# Tuning a nanobody against a TonB C-terminal domain-containing protein

The target is a TonB C-terminal domain-containing protein from an unclassified Mesorhizobium.

Target sequence: MTSLLVVCSVSAHARQAVSVERIGDCLVLPVAAVDNHVKATFEVTLDKAGKVKSITVVSYDPHSEAAAEAARQLSKSVQKCWPPGVKTSPMRITVDLSKT

Starting nanobody, numbered sequentially rather than by an antibody scheme: QVQLQESGGGLVQAGGSLRLSCAASGRTSSIIGMGWYRQAPGKEREFVATINRSGRTQYADSVKGRFTISRDNAKNTVYLQMNSLKPEDTAVYYCAAGIVYDPYNGGEYIFKLYWGQGTQVTVSS

Predicted complex (target, then binder):
Amino acid sequence: MTSLLVVCSVSAHARQAVSVERIGDCLVLPVAAVDNHVKATFEVTLDKAGKVKSITVVSYDPHSEAAAEAARQLSKSVQKCWPPGVKTSPMRITVDLSKT
Amino acid sequence: QVQLQESGGGLVQAGGSLRLSCAASGRTSSIIGMGWYRQAPGKEREFVATINRSGRTQYADSVKGRFTISRDNAKNTVYLQMNSLKPEDTAVYYCAAGIVYDPYNGGEYIFKLYWGQGTQVTVSS
């Protein structure tokens, strides 16, 4: 009974975070993104069925050709692994592989 | 936020076995998955194995059937059981943990990967 009350008090953001964390069921990080300690932000737009309609690289760090290519590879992995049940669109996800 | 400590590395003869451990401390309730990567001298770091919160596993093709990742739910610890070891398995093995959180309370999520310092595995012929 207490767990139902906890669920009822959980915000939509918290429930959506649980859905987004399922990306970990699939995501395999590109070696270049790991080795270059890439931090990249993507904007994800979903269709009405919750499928990825578009994904764009909003920003990436460090600013190098290697990191730019790694960010593009990473965006493809995020799209491939985008979990079902996420309803917020547009949404941003940052993948942070930096040392900090 | 999260610290990872690997242990269990060492020297082993080809055909032998070794068990690596990775203990997580800090904000461990936010971990959505843990895993292992490895890096041999002169080579790029490569994925080895992962286990997510639900217990689902993935393995690199090069280790399937020989390595098993598992988790102790109570201790925030993952293990890599490495059997039938080959000289090609020689590497520094790194534990990694992934965390998803929402620092802005809507519209943006962060997946952050935390790394251990690594443990050396050497397989002699």

All structures and outcomes here are computed predictions, with nothing measured in a lab.

## The CDR loops and the target's strand

Does swapping binder Ile32 to Tyr and Phe111 to Tyr reduce affinity for the target?

Result: No, predicted affinity seems steady. In CDR1, Tyr32 adds a hydrogen bond to target Glu21 and reaches Arg22 and Gly24. In CDR3, Tyr111 keeps its backbone bonds to target Thr94 and Asp96 and adds contact with Gly24 and Leu27. The extra contacts bring no clear gain, so the parent sequence, the best design so far, stays unchanged.

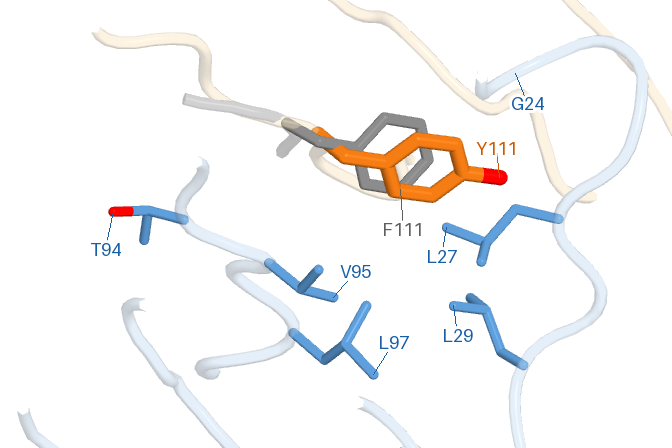
Phe111 to Tyr near target Gly24, Leu27, Leu29 and Val95, with the old side chain gray, the new one orange and target residues blue. Here and below, any dashes link polar atoms that lie close in one sampled model; the text follows the consensus of the predictions, so the two can differ.

If we swap Asn52 to Lys and Tyr109 to Glu, does the binder hold on any differently?

Result: Yes, it is predicted to lose some hold. Lys52 in CDR2 trades a hydrogen bond with target Asp25 for bonds to the backbone of Gly24 and Leu27. Glu109 loses the ring's contact with target Met91, and both it and binder Gly107 lose backbone bonds to target Arg92. Frayed strand pairing may be the cost, and neither swap is kept.

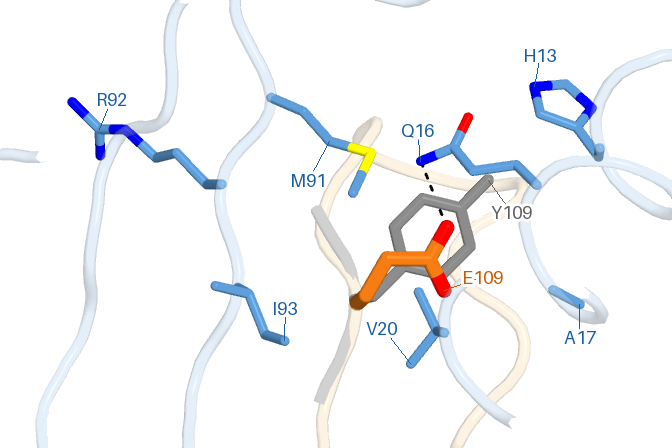
Tyr109 to Glu near target Val20, Met91 and Arg92.

What are Asp102 to Tyr and Leu113 to Val, both in CDR3, likely to do to binding?

Result: Likely enhance it, by prediction. Asp102 has no stable partner, whereas Tyr102 lies against target Ala17 and Glu21 and hydrogen-bonds to the latter. Removing a negative charge near that glutamate may also help. Val113 loses target Leu29 here but retains Leu97 and the backbone bond to Asp96. Both swaps enter the parent sequence and share the credit.

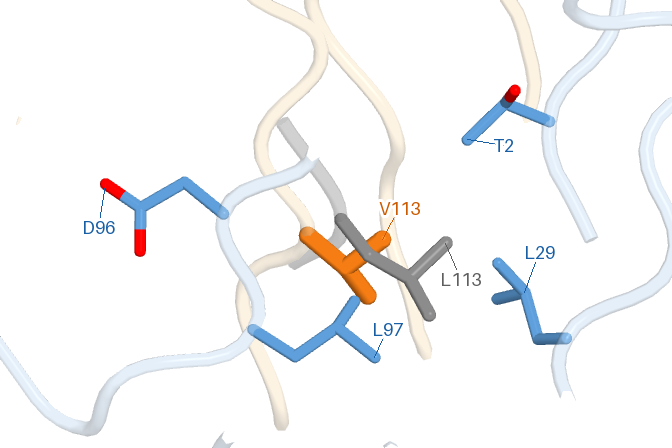
Leu113 to Val near target Leu29, Asp96 and Leu97.

If Asn105 to Asp and Ile110 to Thr go into the binder, is the complex more or less stable?

Result: About equally stable, as modelled. Position 105 only grazes target His13 either way, and Thr110 rests on target Thr94 as isoleucine does. Both threonine and isoleucine are beta-branched, a shape that suits strands. The parent sequence stands.

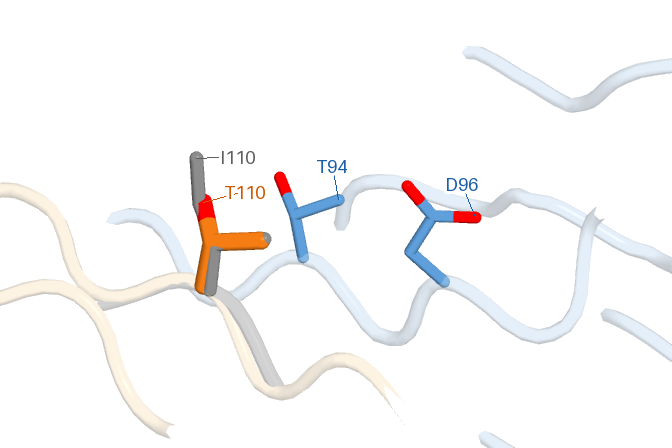
Ile110 to Thr beside target Thr94 and Asp96.

## Around the target's Val20 to Cys26 helix

Does swapping binder Asn52 to Ser and Gly98 to Leu reduce affinity?

Result: No, predicted affinity seems to increase. Asn52 only skims target Asp25 in the current parent, while the shorter serine sits against it and forms a hydrogen bond. Leu98 brushes target Gly24 and Leu27, where glycine has no lasting contact, and framework Tyr37 gains a hydrogen bond to the backbone of target Leu29. The pair may seat the binder more closely, and both are kept.

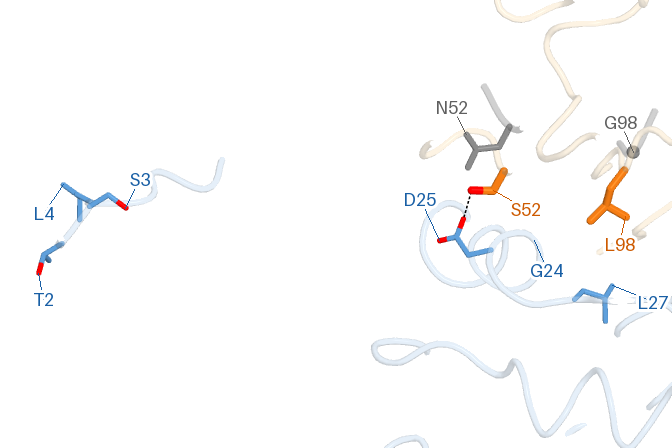
Asn52 to Ser and Gly98 to Leu near target Gly24, Asp25 and Leu27.

With Tyr104 to Asn and Phe111 to Ile, does the binder hold on any differently?

Result: Yes, it is predicted to hold on better. Neither residue at 104 has a steady partner. Phe111 touches target Val20, Ile23, Ile93 and Val95, while Ile111 keeps only Ile93 and the backbone bonds. The contacts do not explain the gain, though isoleucine's preference for strands might. Both swaps carry forward.

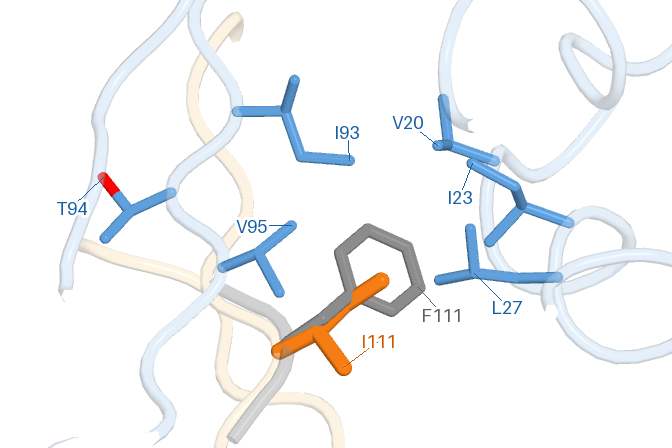
Phe111 to Ile among target Val20, Ile23, Ile93 and Val95.

What are Arg56 to Val and Gln58 to Ile, in CDR2, likely to do to binding?

Result: Likely nothing, by prediction. Val56 still leans on target Asp25, so a positive charge seems dispensable there. Ile58 gives up a hydrogen bond to the backbone of target Cys26 but adds nonpolar contact with Val28, perhaps an even trade. Neither is kept.

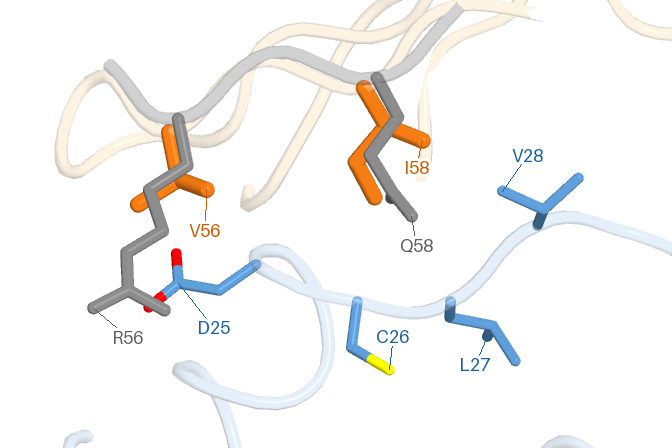
Arg56 to Val and Gln58 to Ile near target Asp25, Cys26 and Val28.

If Ile32 to Leu and Ile110 to Val go into the binder, is the complex more or less stable?

Result: Less stable, as modelled. Leu32 shifts from target Glu21 and Gly24 to Val20, while Val110 stays on target Thr94. The altered fit against the helix is a plausible cause, but the swaps are not tested separately. Both are dropped.

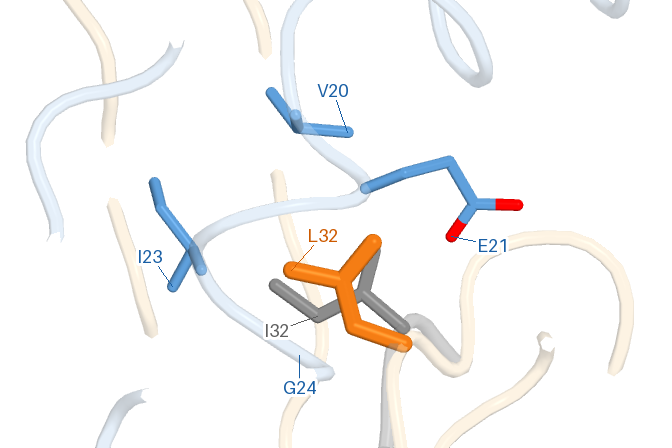
Ile32 to Leu near target Val20, Glu21 and Gly24.

Does swapping binder Ile32 to Glu and Gly107 to Trp reduce affinity?

Result: Yes, predicted affinity falls sharply. Glu32 replaces nonpolar contact with target Glu21 and Gly24 with a faint touch on Glu21, and binder Arg53 loses its salt bridge to that residue. Repulsion between the acids may contribute. Trp107 keeps its backbone bond to target Arg92 and reaches Thr88, though its bulk could also matter. The parent sequence stands.

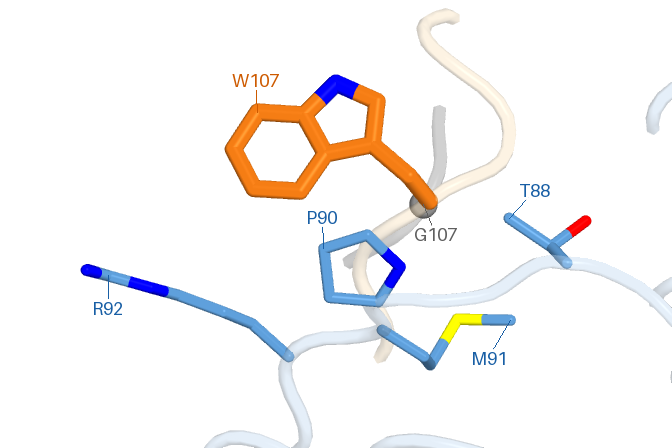
Gly107 to Trp near target Thr88, Pro90 and Arg92.

If we pair Gln58 to Ile with Gly107 to Ser, does the binder hold on any differently?

Result: Not really; the predicted hold is much as before. Ile58 again exchanges its hydrogen bond to target Cys26 for contact with Val28. Ser107 preserves the backbone bond to target Arg92, suggesting that glycine is not essential there. Neither is adopted.

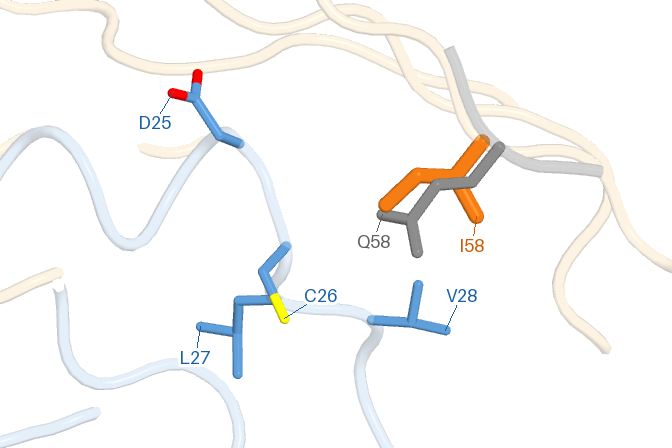
Gln58 to Ile beside target Cys26 and Val28.

## CDR3 side chains and the acidic patch

What are binder swaps Tyr109 to Ala and Ile110 to Met likely to do to binding?

Result: Likely nothing, by prediction. Ala109 loses contact with target Val20 and Met91 but, unlike the earlier glutamate, keeps its backbone bonds to both Arg92 and Thr94. Met110 still rests on target Thr94. Backbone pairing seems to matter more here than the ring does. The parent sequence is unchanged.

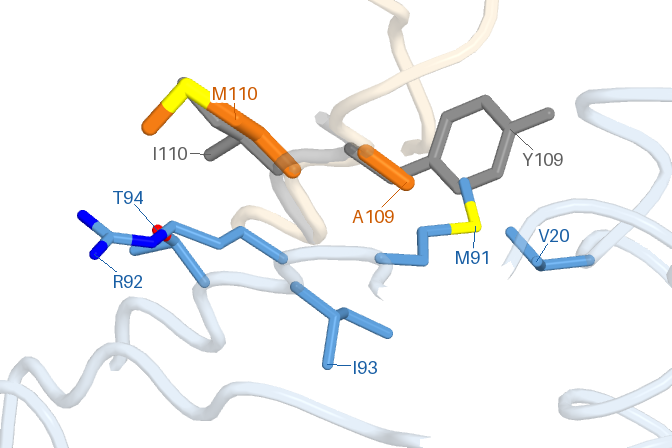
Tyr109 to Ala and Ile110 to Met near target Val20, Met91 and Thr94.

If Tyr102 to Phe and Ile110 to Met go into the binder, is the complex more or less stable?

Result: About equally stable, as computed. Without the hydroxyl, Phe102 cannot hydrogen-bond to target Glu21 and hardly meets it, while Met110 again keeps target Thr94. The tyrosine's hydrogen bond therefore looks optional. Neither swap is kept.

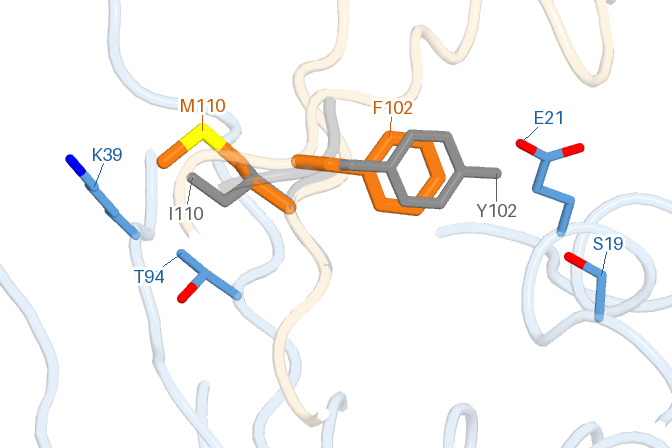
Tyr102 to Phe and Ile110 to Met with target Glu21 and Thr94.

Does swapping binder Ser54 to Arg and Tyr102 to Arg reduce affinity?

Result: No, predicted affinity seems steady. Arg54 turns a hydrogen bond with target Asp25 into a salt bridge but also approaches target Arg22, so attraction and repulsion may cancel. Arg102 loses touch with target Glu21. The parent sequence stays.

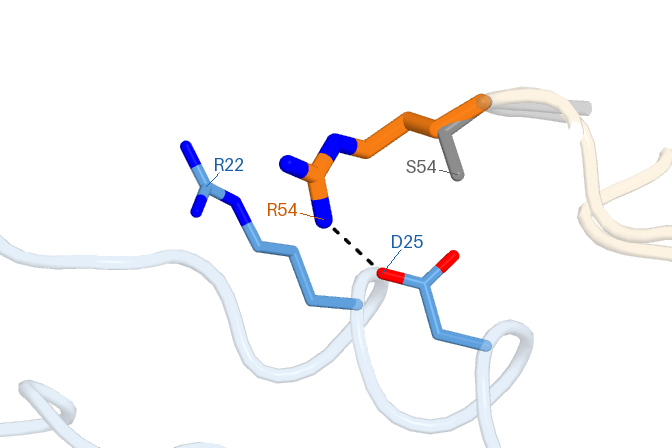
Ser54 to Arg near target Arg22 and Asp25.

## Between the target's helix and strand

With Ile32 to Met and Ile111 to Arg, does the binder hold on any differently?

Result: Yes, its predicted hold is far weaker. The binder cannot be placed reliably, so its new contacts are unknown. In the parent, Ile32 meets target Glu21 and Gly24, and Ile111 meets target Ile93. Burying a charge beside that nonpolar residue is probably costly, though Met32 may contribute. Both are discarded.

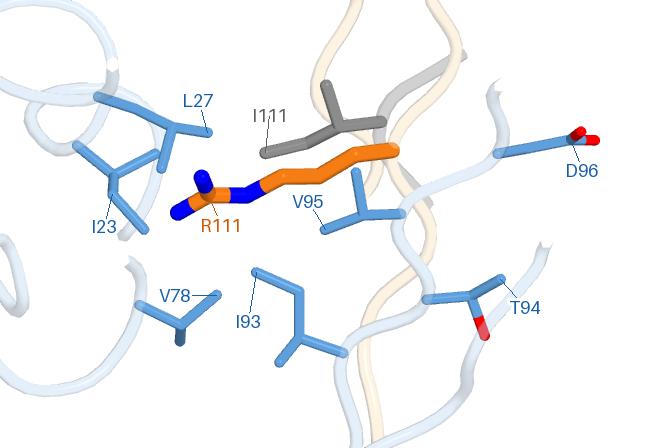
Ile111 to Arg, laid onto the parent's pose, near target Ile23, Leu27, Ile93 and Val95.

What are binder swaps Ser52 to His and Ile111 to His likely to do to binding?

Result: Likely diminish it greatly, by prediction. His52 still hydrogen-bonds to target Asp25. His111 keeps its backbone bonds but moves from target Ile93 to Ile23. Framework Tyr37 loses its bond to target Leu29, and binder Phe47 leaves target Val28. One or both polar rings may unsettle the fit, and neither is kept.

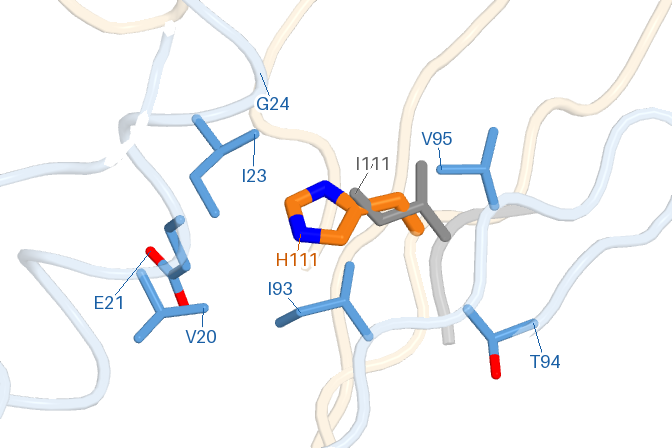
Ile111 to His near target Ile23, Ile93 and Val95.

## The target's helix and the loop beyond

If Ser52 to Asn and Val100 to Ile go into the binder, is the complex more or less stable?

Result: Less stable, as modelled. Asn52 still bonds to target Asp25, and Ile100 still touches target Glu21. Their neighbors fare worse: binder Ser54 and Tyr102 lose hydrogen bonds to those acids, and binder Arg56 leaves Asp25. The larger side chains may crowd this patch. The parent sequence stands.

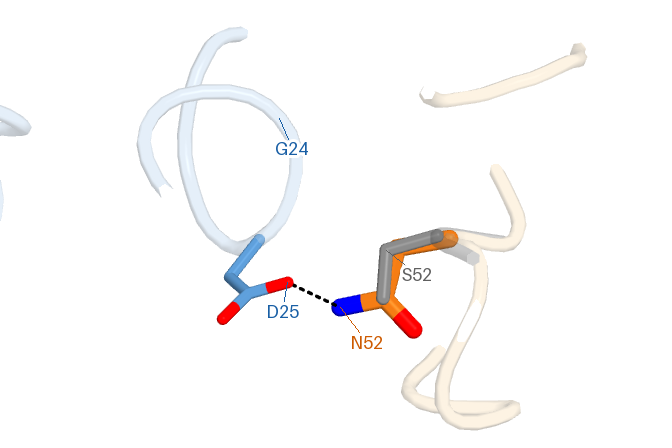
Ser52 to Asn beside target Gly24 and Asp25.

Does swapping binder Leu98 to Met and Tyr102 to Asn reduce affinity?

Result: No, predicted affinity seems steady. Flexible Met98 settles against target Leu27 and Leu29, where leucine only grazes Leu27, while Asn102 loses target Glu21. The effects may offset each other, or both may be small. Neither is carried forward.

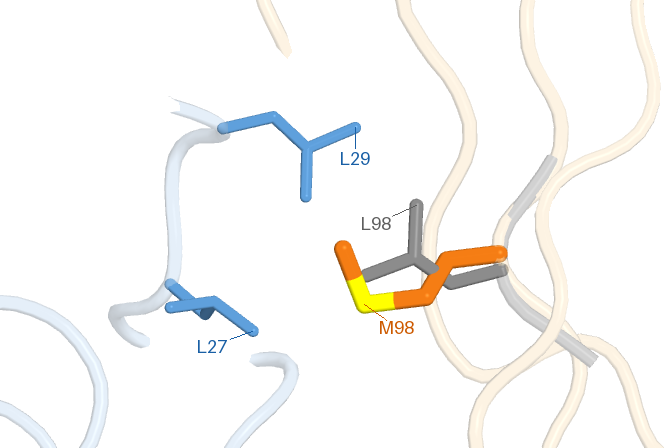
Leu98 to Met beside target Leu27 and Leu29.

If we swap Leu98 to Val and Tyr102 to Lys, does the binder hold on any differently?

Result: Yes, it is predicted to lose some hold. The shorter Val98 touches target Gly24 instead of Leu27, and Lys102 loses target Glu21 despite their opposite charges. Other designs tolerate losing that contact at 102, which casts suspicion on valine without isolating it. Both are dropped.

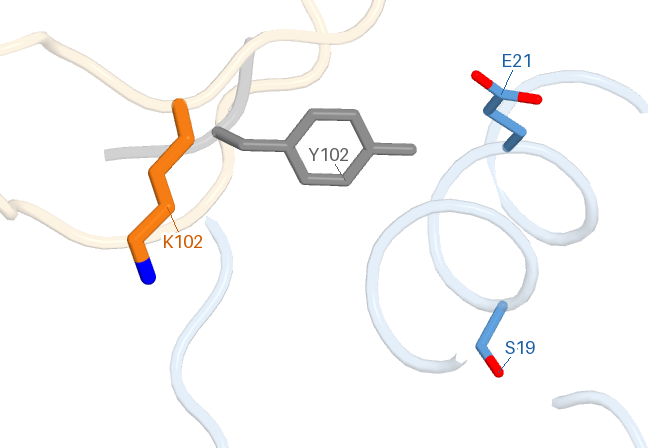
Tyr102 to Lys near target Ser19 and Glu21.

## The whole interface

The best design carries Asn52 to Ser, Gly98 to Leu, Asp102 to Tyr, Tyr104 to Asn, Phe111 to Ile and Leu113 to Val. It is predicted to bind far better than the start, with a confidently modelled interface.

Final sequence: QVQLQESGGGLVQAGGSLRLSCAASGRTSSIIGMGWYRQAPGKEREFVATISRSGRTQYADSVKGRFTISRDNAKNTVYLQMNSLKPEDTAVYYCAALIVYYPNNGGEYIIKVYWGQGTQVTVSS

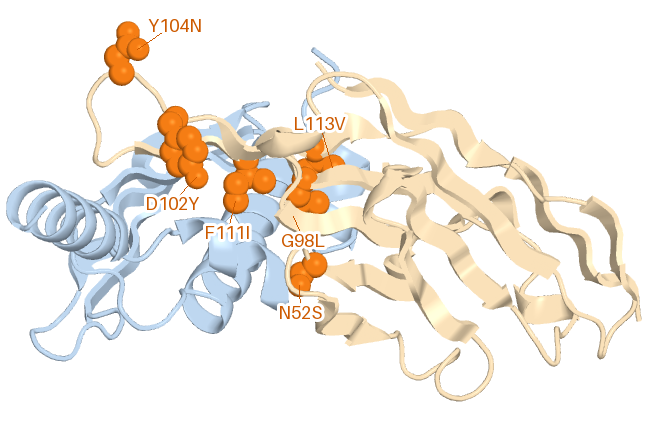
The final complex, with the target pale blue, the binder pale orange and side chains that differ from the start as orange spheres.

The predictions favor a binder whose CDR3 backbone, at 107, 109, 111 and 113, pairs with target Arg92, Thr94 and Asp96. Side chains at binder 109 and 110 can vary while that pairing survives. Position 111 does best in designs with nonpolar isoleucine against target Ile93. Nearby, binder Lys112 forms a salt bridge with target Asp96, and binder Val113 covers target Leu29 and Leu97.

Along the helix, they favor Ile32 against target Glu21 and Gly24, Arg53 paired with target Glu21, and a small hydrogen-bonding serine at 52 facing target Asp25. Leucine or methionine suits binder 98, while 102 accepts several replacements for its original aspartate.

Since every swap comes in a pair, the cautions are inferences: avoid arginine or histidine at 111, acids at 32 or 109, and larger side chains at 52.